User: A phenylalanine on one of the target's strands lies among valines and leucines, right where this nanobody is modelled to sit. The target is a PD-(D/E)XK nuclease superfamily protein from Herpetosiphon.

Target sequence: MSRNTTSGQILESLVEPVLTKNGYVFSAQPIVGQSISGGKHKLDVLITSIATPTMFIPLSLKWQEVSGSAQEKVPFEVIKLIHLVRNNPQLYPYALIVLGGEGWSSIKEFYLKNSLSTYIVDSHLVKIISLDAFITLANRKQI

Starting nanobody: QVQLQESGGGLVQPGGSLRLSCAASGTDIRKSIMGWYRQAPGKERELVASILDNGKTVYAESVEGRFTISRDNVKNTLYLQMNSLKPEDTAMYYCRDILGDSWGQGTQVTVSS

A model of the two together, with the target as the first chain:
Amino acid sequence: MSRNTTSGQILESLVEPVLTKNGYVFSAQPIVGQSISGGKHKLDVLITSIATPTMFIPLSLKWQEVSGSAQEKVPFEVIKLIHLVRNNPQLYPYALIVLGGEGWSSIKEFYLKNSLSTYIVDSHLVKIISLDAFITLANRKQI
Amino acid sequence: QVQLQESGGGLVQPGGSLRLSCAASGTDIRKSIMGWYRQAPGKERELVASILDNGKTVYAESVEGRFTISRDNVKNTLYLQMNSLKPEDTAMYYCRDILGDSWGQGTQVTVSS
């Protein structure tokens, strides 16, 4: 049973094609090491930087069609990505969390306004953006 | 447990060619991102080329068109074909399992005029 069937569909039908269309090379669902919990850390997408081809951008998609638990998982995802980036700074300049879907409460705006930066050390290493902002960045080759 | 062993380095004249090999054990190179790095004396290591788990390749601008990264899935071996070598390509070359964060010991490439 897929835990992220809608997210998997958005990754395959929109996120990955947008990357390909704009010349990005990427790996889907790679295992990038151990998470802070000790298990394997699997990313949704790992994007090769166009500006700095020696570096890679981890991407996590959080998609919520209706109200659900994904919105409460964002802070832990930020911590997991900080751990990855902080331990490998020459490989990962930053990571992305992309939020999409219609099911978010006002907490979506809390995340998009970088409000976690007042609560989480080094949260600047993880950029939380909307799907529309992601598409704009990709089209400008600014990921 | 992961072991990467480079070979194929040597001395070559400008314009010449070399093929580097990296035999891997303890990891399946098809399931990782593999890369070749190089380090000239007094400089930091830099990524030269990488091959993603889906087979797509990425090259540093300084080597694009001259170097080709590839892999042999049966032998679990990574290759770097280096053509049109220049003196600035002189460096110790390292194989890396990028996602597994493992390095080889290196093989020297010297391009002398």

How do the two fit together?

Reply: The structures and binding effects are all computed, not measured, so they may be mistaken. Numbering runs sequentially along each chain, with no antibody scheme.

That phenylalanine is the target's Phe56. The binder's Ile33 in CDR1 and Ile98 in CDR3 rest against it, and Ile98 also reaches target Leu91. CDR2 lies along a target strand: Leu52 covers Val25, Phe26 and Ser27, Asp53 hydrogen bonds to Ser27, and Asn54 to the backbone of Phe26. The binder's Lys56 and Val58 touch Val25, with Val58 also meeting Thr48. Framework Leu47 leans on target Thr54. This design is the incumbent until another outranks it.

User: Can I put phenylalanine in place of the binder's Leu52, glutamate in place of Asp53 and valine in place of Ile98 without losing binding?

Reply: Yes, predicted binding holds about steady, and the incumbent stays. Phe52 covers the same target residues as leucine, and Glu53 keeps the bond to Ser27. The shorter Val98 still meets target Phe56 but loses Leu91, and the binder's Asn54 loses its backbone bond. Each substitution preserves hydrophobic or acidic character, though gains and losses could be cancelling.

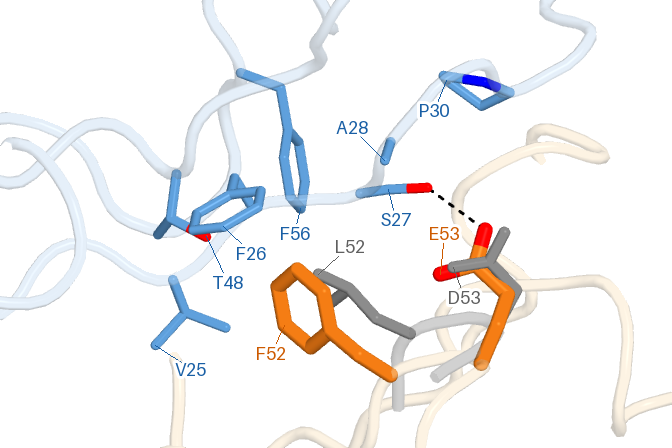
Phenylalanine in place of Leu52 and glutamate in place of Asp53 near target Val25, Phe26 and Ser27, with old side chains gray, new ones orange and target residues blue. In every panel, a dashed line is a polar contact in that particular model; the description keeps to bonds found in a majority of the models.

User: Describe binding with isoleucine in place of Asp28, lysine in place of Ser32 and serine in place of Val58.

Reply: This design is predicted to bind far more tightly and becomes the incumbent. The binder's CDR1 positions 28 and 32 make no lasting target contact before or after. In CDR2, Ser58 gives up valine's contacts with Val25 and Thr48 and sits against Pro53 in a target loop.

Elsewhere, the binder's Leu99 settles onto target Val32 and Leu46, its Glu44 hydrogen bonds to Gln90, and its Ile33 leaves Phe56. That suggests the nanobody shifts and buries more hydrophobic surface under CDR3, but no single substitution can take the credit.

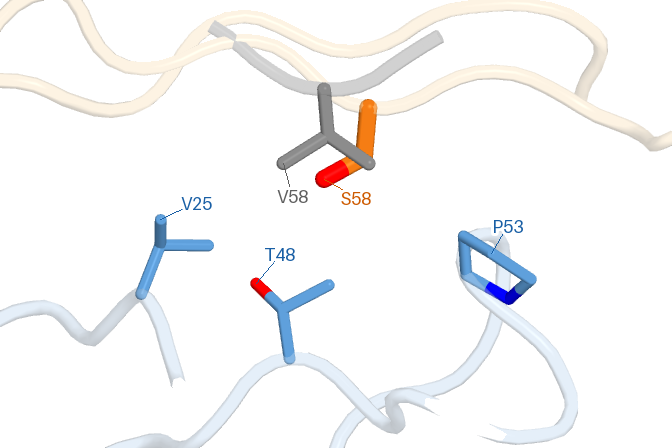
Serine in place of Val58, with target Val25, Thr48 and Pro53.

User: Where does a design with valine in place of Ile33, tryptophan in place of Asn54 and tryptophan in place of Ser58 stand?

Reply: Far behind the incumbent in predicted binding, with no dependable binding arrangement. In the incumbent, Ile33 only grazes target Ser27, Pro30 and Leu46, Asn54 bonds to the Phe26 backbone, and Ser58 fits against Pro53. Tryptophans could disrupt that bond and crowd the loop, although their effects can't be separated from the valine's.

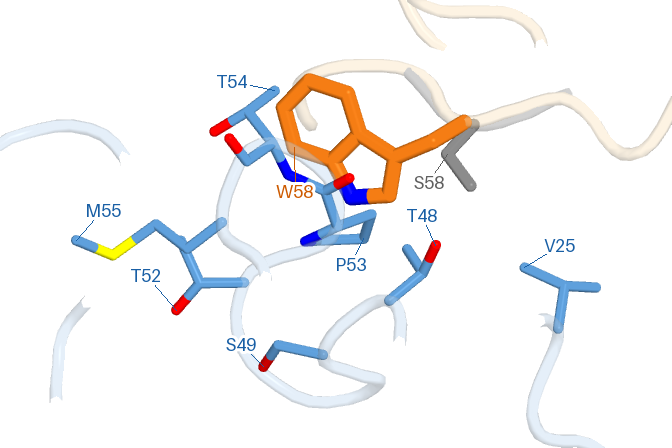
Tryptophan in place of Ser58, overlaid on the earlier design's pose, near target Thr48, Pro53 and Thr54.

User: Up, down or flat: binding with asparagine in place of Asp53?

Reply: Sharply down, by prediction. The binder's Asp53 hydrogen bonds to target Ser27, whereas the asparagine design finds no reliable placement. Asparagine is nearly the same size but uncharged. Since glutamate keeps the bond, a plausible reading is that this spot favors a carboxylate, a strong hydrogen bond acceptor.

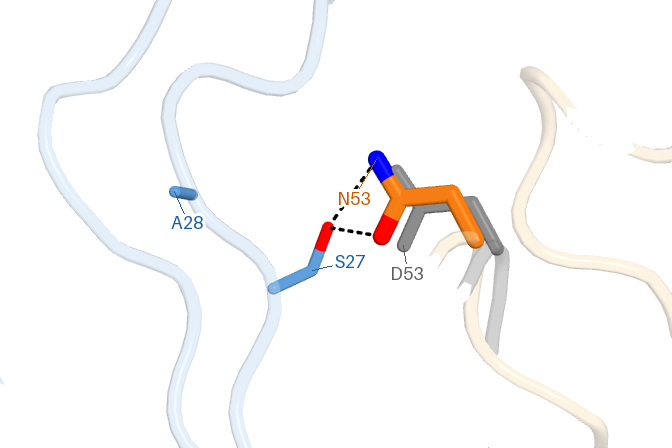
Asparagine in place of Asp53, beside target Ser27 and Ala28.

User: Does serine in place of Ile98 help or hurt?

Reply: It hurts predicted binding badly, leaving the complex uncertain. In CDR3, Ile98 lies against target Phe56 and Leu91. A small polar serine probably can't cover that greasy surface, while valine, tolerated alongside other substitutions, still reaches Phe56.

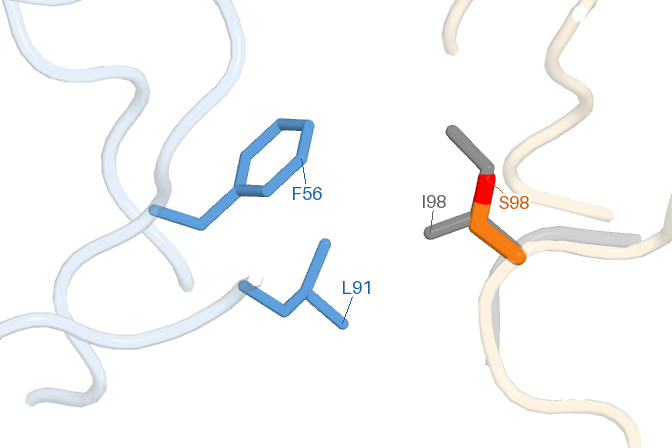
Serine in place of Ile98, overlaid on the earlier design's pose, with target Phe56 and Leu91.

User: Can I order histidine in place of Ser50 without worrying about binding?

Reply: No, binding is expected to drop. Ser50, in CDR2, only brushes target Phe56. Histidine presses against Phe56 and Thr48 and hydrogen bonds to the latter, but the binder's Glu44 loses Gln90 and its Ser58 loses Pro53. The ring may wedge neighboring surfaces apart, so local contacts come at a wider cost.

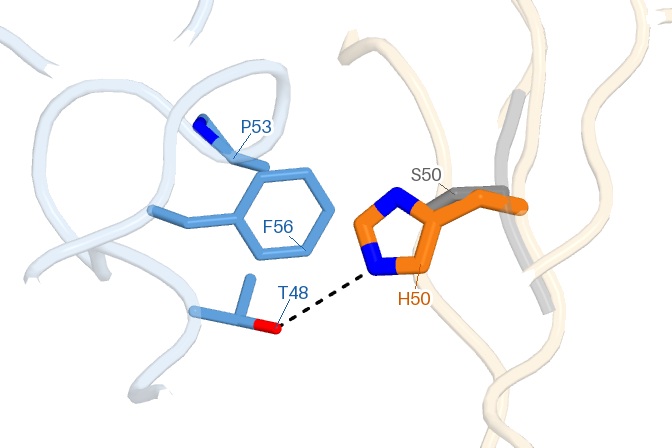
Histidine in place of Ser50, with target Thr48, Pro53 and Phe56.

User: How does the design with phenylalanine in place of Leu99 compare with the incumbent?

Reply: It is predicted to bind more tightly and takes over as incumbent. Phe99, in CDR3, meets target Val32 and Leu46 just as leucine does, and the binder's Leu52 picks up contact with Ser27. The broader ring probably fills this hydrophobic patch more completely.

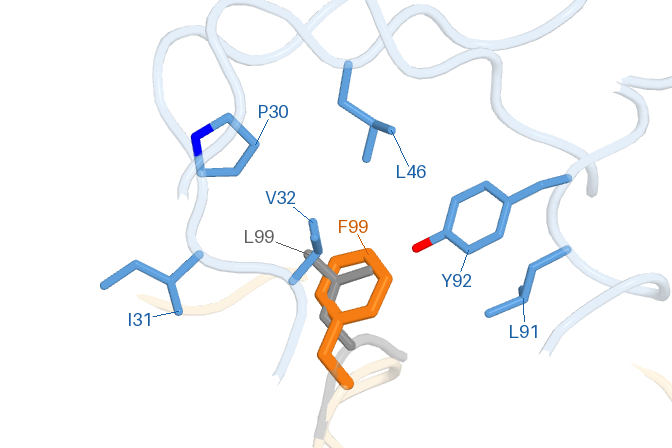
Phenylalanine in place of Leu99, among target Val32, Leu46, Leu91 and Tyr92.

User: Where does arginine in place of Ser50 leave the design?

Reply: Far behind in the predictions, without a trustworthy bound structure. Serine sits lightly by target Phe56. Arginine is long and charged, and likely finds too little room or water there.

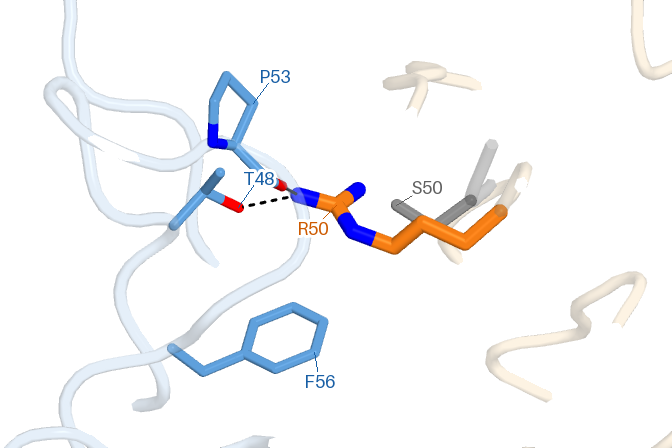
Arginine in place of Ser50, near target Thr48, Pro53 and Phe56.

User: Up, down or flat with valine in place of Ser50?

Reply: Predicted binding goes up, making this the incumbent. Val50 makes firm contact with target Phe56, which serine hardly reaches, and the binder's Ser58 gains a hydrogen bond to the Pro53 backbone. Meanwhile, its Leu47 slips off Phe56, and its Leu52 off Val25 and Ser27. Set beside histidine and arginine, valine suggests that this space suits a compact nonpolar group.

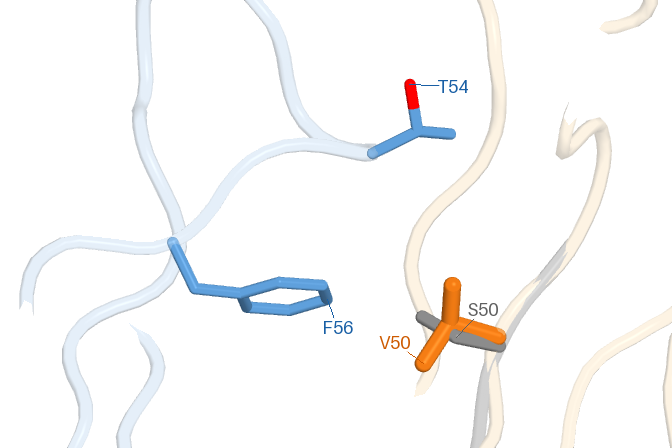
Valine in place of Ser50, with target Thr54 and Phe56.

User: Does leucine in place of Phe99 help or hurt, with Val50 present?

Reply: It hurts greatly, according to the prediction. Phe99 now spans target Val32, Leu46 and Leu91, but leucine keeps only Val32. The binder's Ser58 also loses both its bond and its packing at Pro53. Its Leu47 returns to Phe56 and its Leu52 to Val25, without making up the difference. The ring appears to steady the interface beyond its own patch, and Val50's benefit may depend on it.

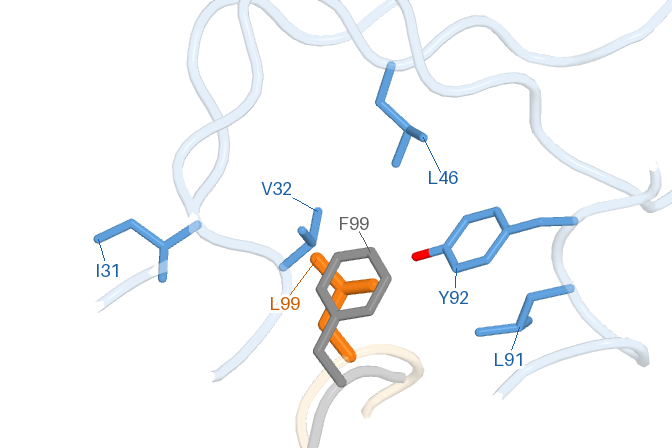
Leucine in place of Phe99, among target Val32, Leu46 and Leu91.

User: Can I use isoleucine in place of Leu52, methionine in place of Ile98 and tyrosine in place of Phe99 and keep binding?

Reply: No, predicted binding falls steeply, and no convincing complex emerges. The incumbent stays, with Leu52 on target Phe26, Ile98 on Phe56 and Phe99 in its hydrophobic patch. Isoleucine branches closer to the backbone, methionine is more flexible, and tyrosine adds a hydroxyl that may be costly to bury. Any of these could be responsible.

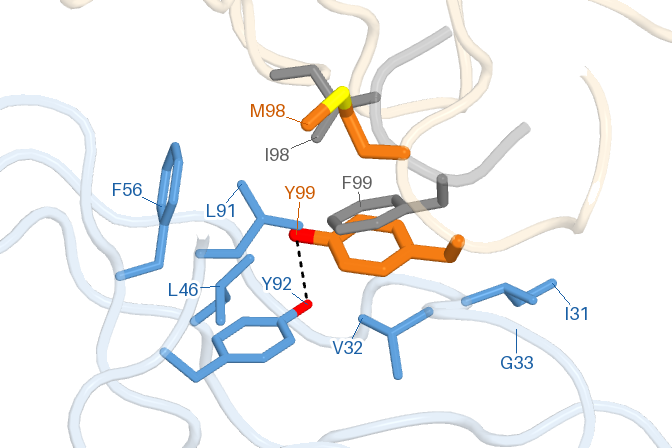
Tyrosine in place of Phe99 and methionine in place of Ile98, with target Val32, Leu46, Phe56 and Leu91.

User: Describe binding with isoleucine in place of Leu52, glycine in place of Ile98 and leucine in place of Phe99.

Reply: It is modelled as far weaker than the incumbent's, with the binder's position unresolved. Glycine removes the side chain that meets target Phe56, and leucine at 99 is already costly alone. Thinning both CDR3 contacts could explain the loss, so this says little about isoleucine at 52.

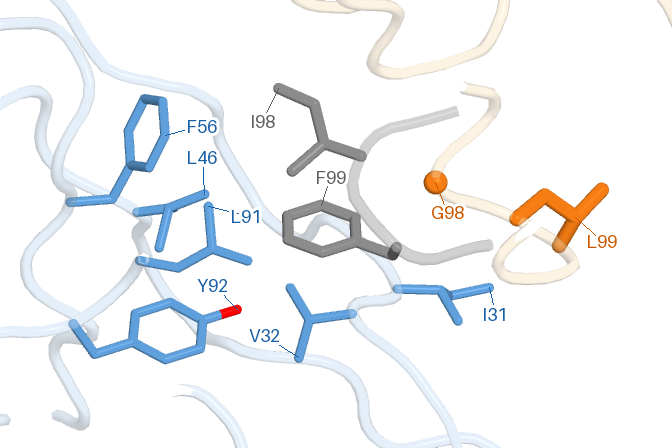
Leucine in place of Phe99 and glycine in place of Ile98, overlaid on the earlier design's pose, with target Val32, Leu46, Phe56 and Leu91.

User: Where does the design with lysine in place of Ser58 stand?

Reply: Far behind the incumbent, as computed. Lysine still touches target Pro53 and adds Thr48, and the binder's Leu52 regains Val25, but serine's hydrogen bond to the Pro53 backbone is gone. A short hydroxyl side chain seems to suit this loop better than a long charged one.

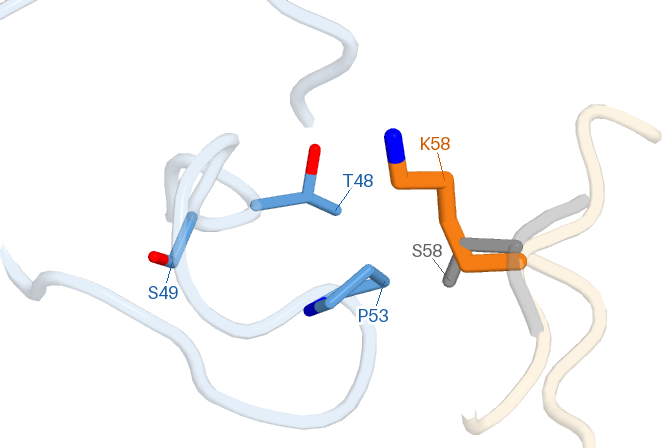
Lysine in place of Ser58, with target Thr48, Ser49 and Pro53.

User: Up, down or flat with glutamine in place of Asp53, glycine in place of Ser58 and leucine in place of Tyr59?

Reply: Far down in predicted binding, with no credible docking. Glutamine removes the charge facing target Ser27, and glycine removes the hydroxyl beside Pro53. The binder's Tyr59 only skims Pro53 and Thr54. The first two substitutions are the likelier causes, but none is isolated here.

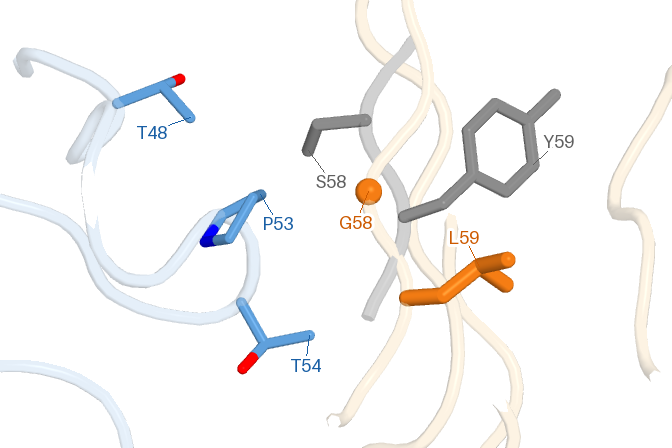
Glycine in place of Ser58 and leucine in place of Tyr59, near target Thr48, Pro53 and Thr54.

User: Does arginine in place of Asp53 help or hurt?

Reply: It is predicted to hurt severely, and its placement on the target is unreliable. Arginine replaces the compact acceptor bonded to target Ser27 with a bulky, positive donor. Like asparagine, it points to a preference for an acid here.

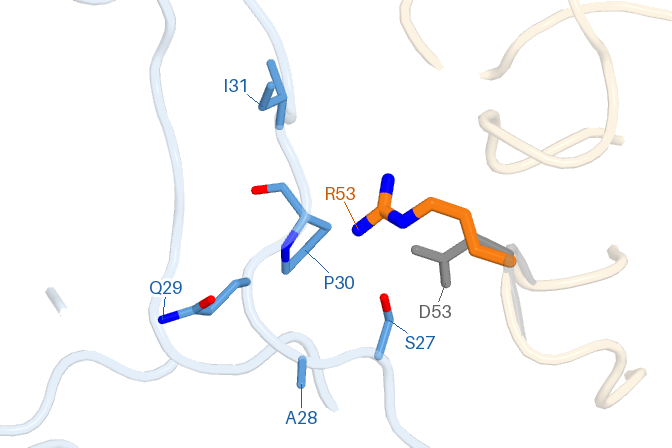
Arginine in place of Asp53, overlaid on the earlier design's pose, near target Ser27, Ala28 and Gln29.

User: Which design comes out best, and what does this target want?

Reply: The best is the incumbent carrying Ile28, Lys32, Val50, Ser58 and Phe99. It is predicted to bind far better than the start, with a confidently modelled interface.

Its sequence: QVQLQESGGGLVQPGGSLRLSCAASGTIIRKKIMGWYRQAPGKERELVAVILDNGKTSYAESVEGRFTISRDNVKNTLYLQMNSLKPEDTAMYYCRDIFGDSWGQGTQVTVSS

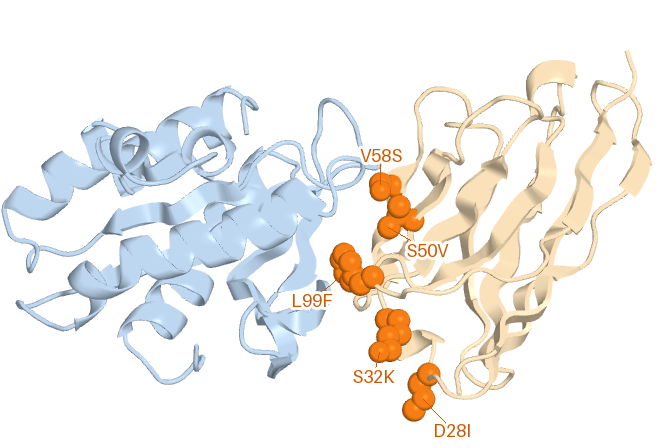
The whole final complex, with the target pale blue, the binder pale orange and side chains that differ from the start as orange spheres.

The predictions favor hydrophobic cover for target Phe56, from a compact valine at binder position 50 and isoleucine at 98, and a phenylalanine at 99 spanning target Val32, Leu46 and Leu91. Around that core they favor an acid at binder position 53 for target Ser27 and serine at 58 for the Pro53 backbone. The binder's Leu52 and Asn54 meet target Phe26, its Lys56 meets Val25 and its Leu47 meets Thr54, though none is varied alone.

They argue against bulky polar or charged side chains at binder position 50, losing the negative charge at 53, lysine at 58, a small polar residue at 98, and shrinking the ring at 99 to leucine.